Engineer: The target is 6-carboxy-5,6,7,8-tetrahydropterin synthase, with this sequence: MKIHHIQLSASYDIYASHILKNPKWNAQKNKKVFGHCARLHGHQYRAIVTVAGKINSESGMLINGYDLDALVKKHILEYLDHHHLNEADPFFKTHLPTAEWIAVFIFKKLKNKLPKNCKLTKVRVYETPNLYVDYPN

The starting binder is: GPGYMELEEMLAFALAKIKKNKSEGWARLIIAMWRYFSEEQKKQALEVMREVFSPEEMKKIEKAIAKR

The two are predicted to dock like this:
């Protein structure tokens, strides 16, 4: 039997607020490095999760899209969407809620929640239409 | 699409979504940002939310605000 591998990507909007300040720096250094981001502000982020695996020959699917959405909602969106990120999870007590650390957070929280036949291969987070980060690649 | 939003812009956007869709998510974000609003902004937000949410729902919202 010929085995076909596929990647599936799903997109999720996250509205959140955050403040980017390093508590180890004085006010002058924070202003120089973060500028306006050192004040409360927000983003509409777009997070894309990519999963990979074999197409199931009986269902024709890698994963049911409703099941993927439910996992992302339960493990990611409930923590990030419509939250003030600095206070949304203990992870952000030790990591500034930058797009980079948001992508890492999503990957780590979701990677072990997928069915065994699915592997999380990438999280992409758009901060603006033209600016994104990928993790791990 | 994705993008940056100042506090005043987020408040205006959130209140519009609450009026249009009775958005519990946007109400949650308003509560999370509560201590950063001016007294005028807090008054505006409560007026909008009271128009939209039931007295029972508003009791929960006001309790959550009190913790902020």
């Amino acid at each position: 039997m010929k085995i076909h591998h596929i990647q599936l990507s799903a997109s999720y909007d996250i509205y959140a607020s955050h403040i980017l300040k390093n508590p180890k720096w004085n006010a002058q250094k924070n202003k120089k490095v973060f500028g306006h981001c050192a004040r409360l502000h927000g983003h509409q982020y777009r997070a894309i999760v990519t999963v990979a695996g074999k197409i199931n020959s009986e269902s024709g699917m890698l994963i049911n899209g409703y099941d993927l959405d439910a996992l992302v909602k339960k493990h990611i969106l409930e923590y990030l969407d419509h939250h003030h990120l600095n206070e949304a999870d203990p992870f952000f007590k030790t990591h500034l809620p930058t797009a980079e650390w948001i992508a890492v957070f999503i990957f780590k929280k979701l990677k072990n929640k997928l069915p065994k036949n699915c592997k999380l291969t990438k999280v992409r987070v758009y901060e603006t239409p033209n600016l994104y980060v990928d993790y791990p690649n | 699409g994705p993008g940056y939003m100042e506090l005043e812009e987020m408040l205006a956007f959130a209140l519009a979504k609450i009026k249009k869709n009775k958005s519990e998510g946007w109400a949650r974000l308003i509560i999370a940002m509560w201590r950063y609003f001016s007294e005028e902004q807090k008054k505006q937000a409560l007026e909008v939310m009271r128009e939209v949410f039931s007295p029972e729902e508003m009791k929960k919202i006001e309790k959550a605000i009190a913790k902020r």

Analyst: All structures and binding outcomes here are computed, not measured.

Engineer: Is there any predicted binding benefit from L to M at position 7 with L to P at position 29? Binder L7 rests against target L40, and binder L29 against target H82 and H83.

Analyst: None. The pair is a predicted liability, so the starting design stays. M7 still meets L40, and P29 meets target Y15 and H82, but binder W26 and R28 lose their hydrogen bonds to the target. Proline may distort the second helix, though neither mutation is tested alone.

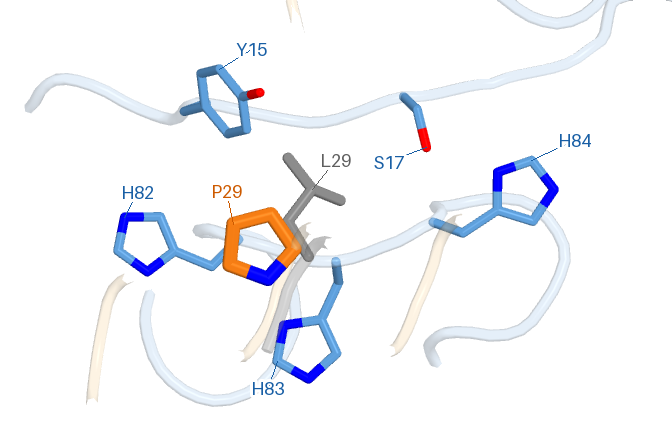
L to P at position 29 near target Y15, H82 and H83, with the old side chain gray, the new one orange and target residues blue. Dashes in these pictures mark polar contacts in a single prediction; the text goes by what most predictions agree on, which may be fewer bonds.

Engineer: Is the variant with P to I at position 2 and M to F at position 10 predicted to bind better or worse than the starting design? Binder P2, in a loop, touches target Y126 and T128; M10, in the first helix, touches target G42.

Analyst: Better, by prediction, and both carry forward. I2 adds target R46 and P129, while F10 adds target A16 and S17. Broader nonpolar contact probably outweighs some lost hydrogen bonds, but I can't divide the credit.

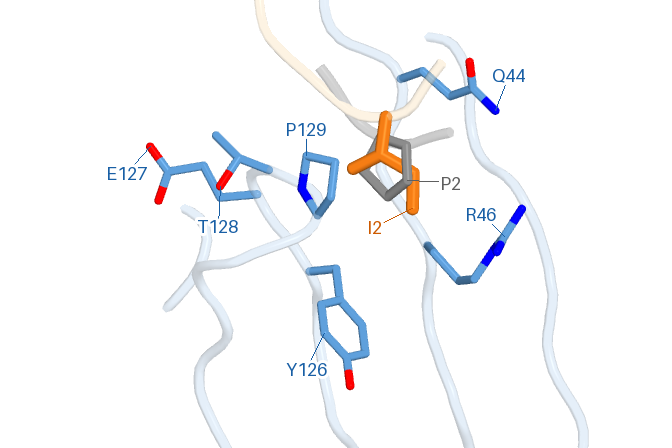
P to I at position 2, near target R46, Y126, T128 and P129.

Engineer: Does F to N at position 10 do anything to predicted binding? That ring covers target A16, S17 and G42.

Analyst: Yes, it greatly weakens predicted binding, and no reliable bound arrangement emerges. Small, polar asparagine probably can't replace the ring's broad cover over those small target residues.

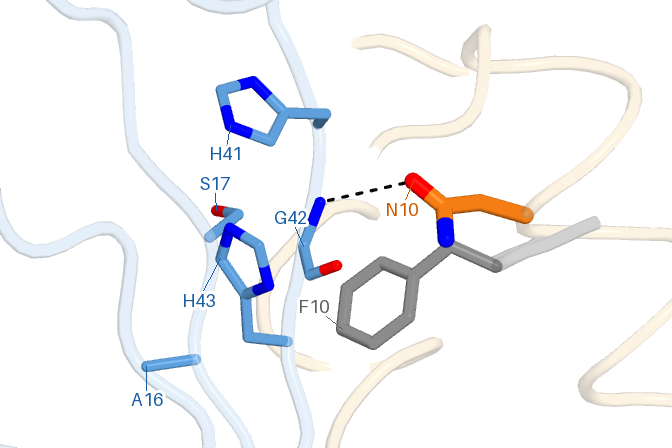
F to N at position 10, near target A16, S17 and G42.

Engineer: Any benefit from I to E at position 2 with E to L at position 6? Binder I2 contacts target R46, Y126, T128 and P129, and binder E6 forms a salt bridge with target R39.

Analyst: None; the model makes them a liability. E2 only grazes target T128 and N130, L6 trades the salt bridge for contact with target H36, and binder G3 loses its backbone bond to target Q44. Either mutation could be responsible.

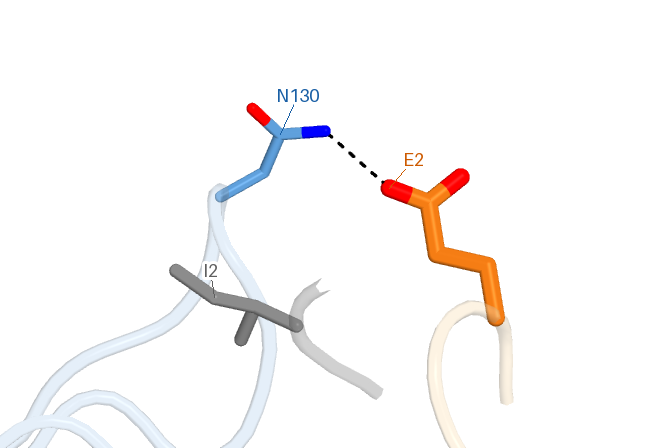
I to E at position 2 near target N130, with the old binder laid onto the new pose.

Engineer: Is the variant with R to L at position 28 expected to bind better or worse than the best design so far? This second-helix arginine only brushes target D81, H82 and H83.

Analyst: Worse, in the prediction. L28 finds no lasting contact. A positive charge near acidic D81 may help even without close contact, and leucine has none.

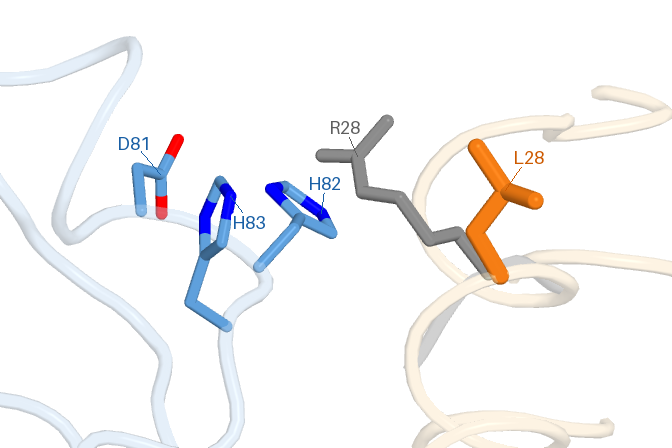
R to L at position 28, near target D81, H82 and H83.

Engineer: Does G to K at position 25 do anything? That second-helix glycine hardly reaches target H82.

Analyst: Yes, it strengthens predicted binding, so K25 joins the best design so far. The lysine lies against H82, and binder R28 regains a hydrogen bond to that residue's backbone. Replacing flexible glycine may also steady the helix.

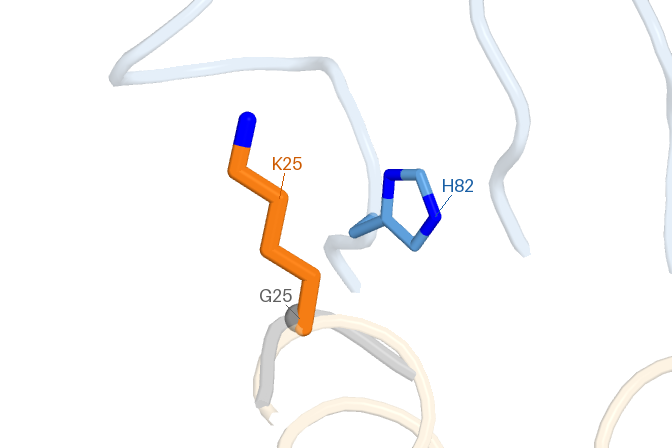
G to K at position 25, beside target H82.

Engineer: Any benefit from W to F at position 26 with L to F at position 29? Binder W26 touches target Y15 and H82 and hydrogen-bonds to H82; binder L29 touches target H82, H83 and H84.

Analyst: None. They are a large predicted liability. F26 keeps both neighbors but can't make the hydrogen bond. F29 spreads onto target Y15, A16 and S17, while binder F10 loses A16 and S17. The new ring may crowd out F10, though the loss of tryptophan could matter as much.

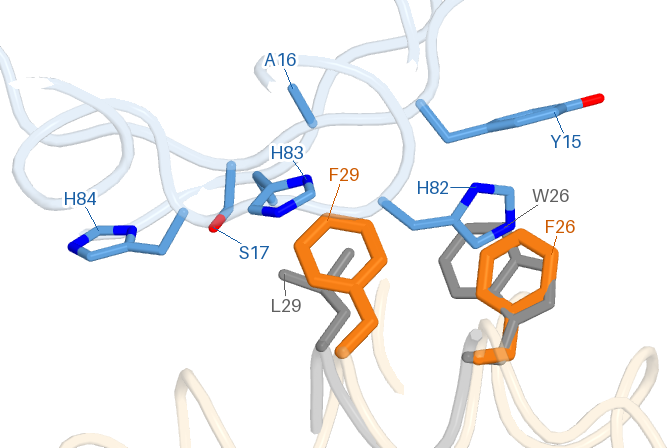
W to F at position 26 and L to F at position 29, near target Y15, A16, S17 and H82.

Engineer: Would G to R at position 1 with W to Q at position 26 make predicted binding better or worse? Binder G1 skims target Q44, and W26 has its contacts with target Y15 and H82.

Analyst: Far worse than the best design so far, the model says. R1 still only skims Q44, and Q26 keeps both neighbors and the hydrogen bond, so the contacts don't explain it. Tryptophan's broad ring may matter, but the mutation at position 1 leaves that uncertain.

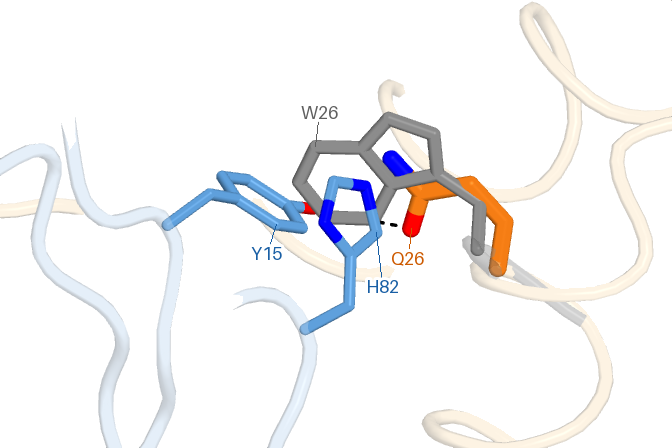
W to Q at position 26, near target Y15 and H82.

Engineer: Does I to P at position 2 with G to H at position 3 do anything? Binder I2 sits against target R46, Y126, T128 and P129, and G3 hydrogen-bonds with target H43 and Q44 through the backbone.

Analyst: Not really; the pair is predicted to be neutral and isn't kept. P2 holds those contacts and adds target Y45. Binder H3 loses the H43 bond but pairs with the backbones of target Q44 and E127. The short binder strand seems able to attach either way.

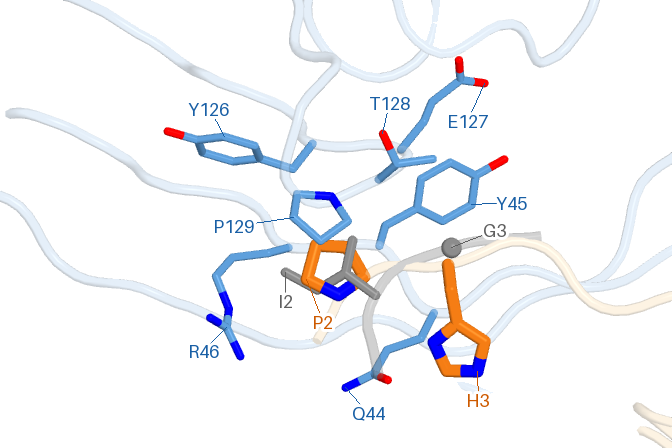
I to P at position 2 and G to H at position 3, near target Q44, Y126, E127 and T128.

Engineer: Any benefit from F to Y at position 13 with W to E at position 26? Both binder rings lean on target Y15, and W26 also bonds to target H82.

Analyst: None, and the computed penalty is large. Y13 still meets Y15, whereas E26 loses it and keeps only H82, hydrogen bond included. Every replacement of W26 so far accompanies a steep predicted drop, which suggests its large ring matters, although each comes with another mutation.

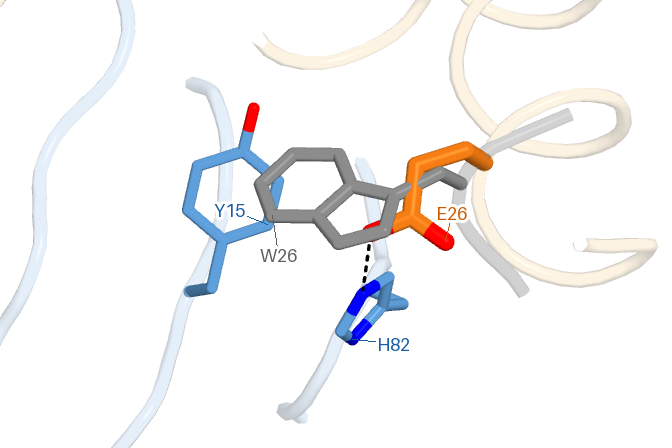
W to E at position 26, near target Y15 and H82.

Engineer: Is the variant with F to L at position 10 and A to V at position 32 predicted to bind better or worse? Binder F10 covers target A16, S17 and G42, while binder A32 just reaches target H84.

Analyst: Far worse, by prediction. L10 makes only glancing contact, and V32 settles against H84 as binder L29 loses it. Being hydrophobic may not be enough at position 10, though valine could share the blame.

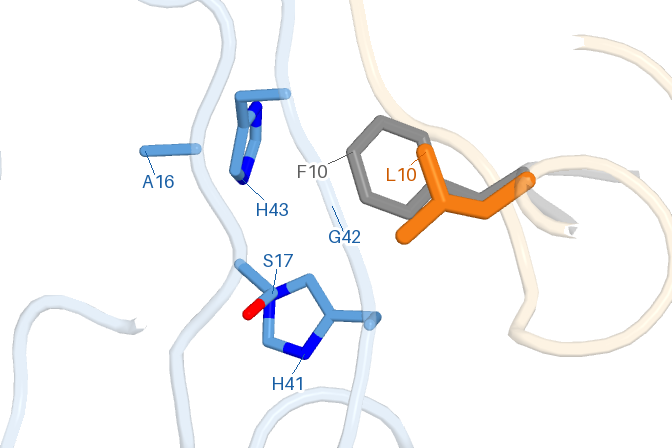
F to L at position 10, near target A16, S17 and G42.

Engineer: Does R to K at position 28 do anything? Binder R28 now hydrogen-bonds to the backbones of target D81 and H82.

Analyst: Not really. Predicted binding is about the same, and arginine stays. K28 has no persistent contact, so those bonds look dispensable. Given the earlier leucine result, positive charge may be what counts.

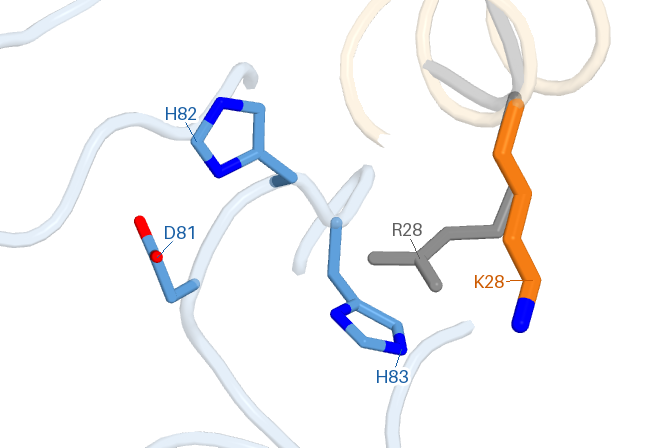
R to K at position 28, near target D81, H82 and H83.

Engineer: Any benefit from E to D at position 6 with F to P at position 10? Here binder E6 lightly touches target H36 and R39, and F10 lies over target A16, S17 and G42.

Analyst: None; the model counts them a liability. The binder shifts, with P10 meeting target L40 and H41, D6 grazing target H41 to H43, and binder I2 leaving target R46, Y126 and T128. Proline both removes the ring and may disturb the first helix, which could explain the shift.

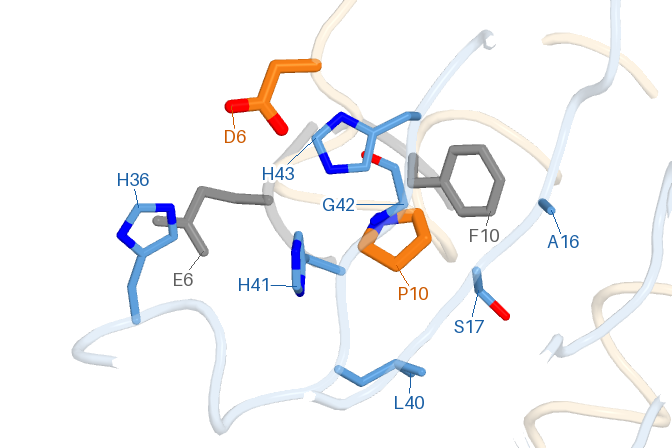
E to D at position 6 and F to P at position 10, near target S17, L40, H41 and G42.

Engineer: Would A to G at position 14 make computed binding better or worse? This first-helix alanine has no regular contact with the target.

Analyst: Neither; it is predicted to be about the same, and alanine stays. Glycine makes no regular contact either, so the interface probably has little to lose here.

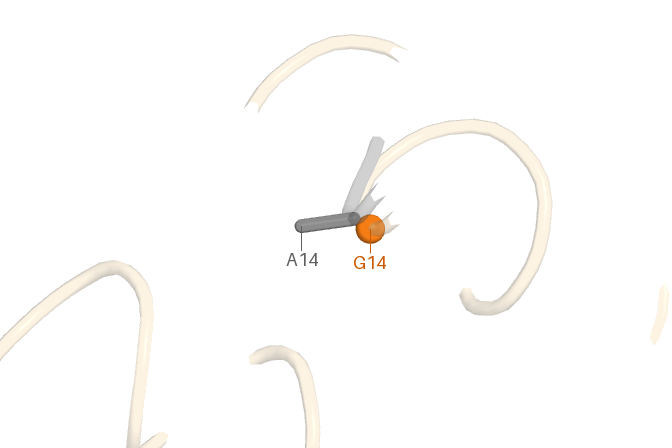
A to G at position 14, with no target residue close enough to draw.

Engineer: Does Y to P at position 4 do anything? That tyrosine, in the binder's strand, touches target H36, H41 and H43.

Analyst: Yes, it weakens predicted binding. P4 meets only target H43 and T128, and binder I2 loses target R46, Y126 and T128. Proline lacks the reach to span the histidines and probably strains the strand.

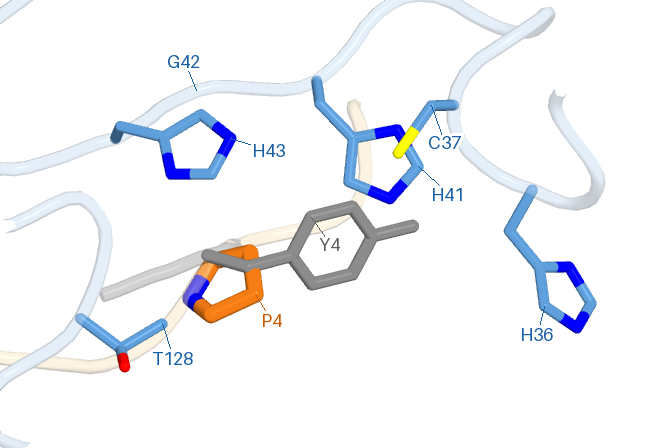
Y to P at position 4, near target H36, H41, H43 and T128.

Engineer: Any benefit from G to S at position 3 with Y to V at position 4? Binder G3 bonds with target H43 and Q44, and Y4 meets the same histidines.

Analyst: None, they are a predicted liability. S3 keeps only the Q44 bond, and V4 touches only H43. Valine suits strands, so lost reach is a plausible cause, though serine may contribute.

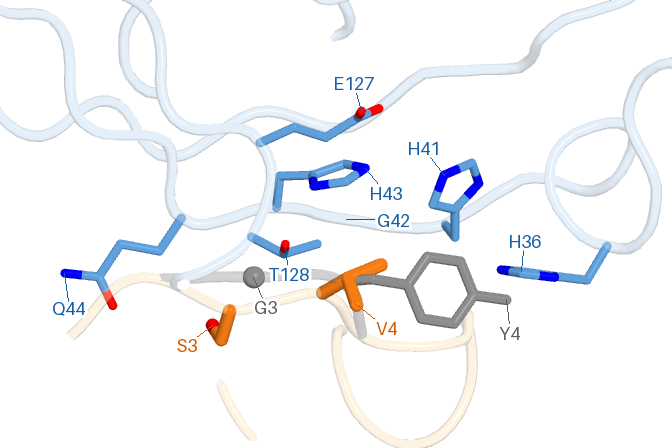
G to S at position 3 and Y to V at position 4, near target H41, H43 and Q44.

Engineer: Is the variant with K to E at position 20 and A to S at position 45 expected to bind better or worse? They sit in the binder's first and third helices, neither in sustained contact with the target.

Analyst: Better, according to the model, and both are kept. Neither new residue engages the target, although binder Y36 gains target H84. The contacts don't reveal how these mutations help.

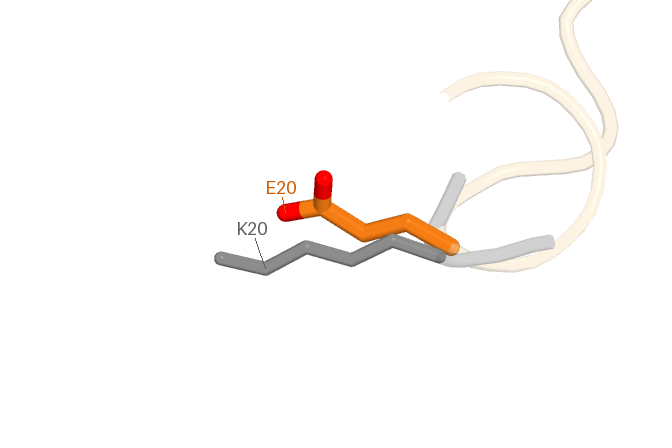
K to E at position 20, with no target residue close enough to draw.

Engineer: Which design is best overall?

Analyst: That last variant, carrying I2, F10, E20, K25 and S45. It is predicted to bind far better than the start, with a confidently modelled interface: GIGYMELEEFLAFALAKIKENKSEKWARLIIAMWRYFSEEQKKQSLEVMREVFSPEEMKKIEKAIAKR

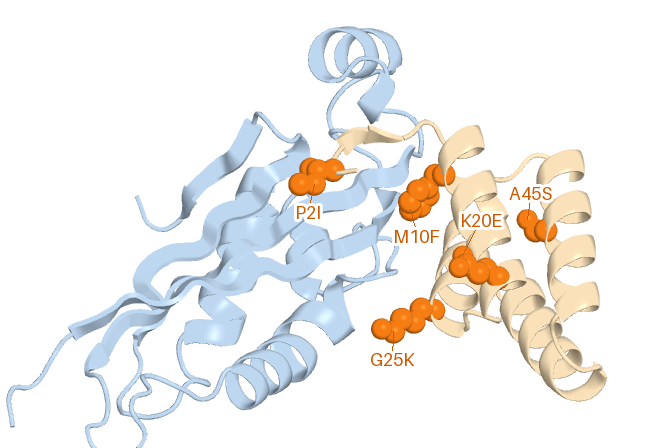
The final complex, with the target pale blue, the binder pale orange and side chains that differ from the start as orange spheres.

Engineer: What does this target want from a binder?

Analyst: The predictions favor a short strand whose positions 3 and 5 pair with the backbones of target Q44 and G42. Around it, they favor a nonpolar residue at binder position 2 against target Y126 and T128, tyrosine at 4 by target H41, and phenylalanine at 10 over target A16, S17 and G42.

In the binder's second helix, they favor lysine at 25 against target H82, tryptophan at 26 between target Y15 and H82, leucine at 29 by target H82 to H84, and a positive residue at 28. Binder M33 and Y36 also cover target S17, I19 and L40, and binder R35 and R68 form salt bridges with target E87, but no variant tests these.

The predictions argue against shrinking the rings at binder positions 4, 10 and 26, and against proline at 4, 10 or 29, though much of that evidence comes from paired mutations.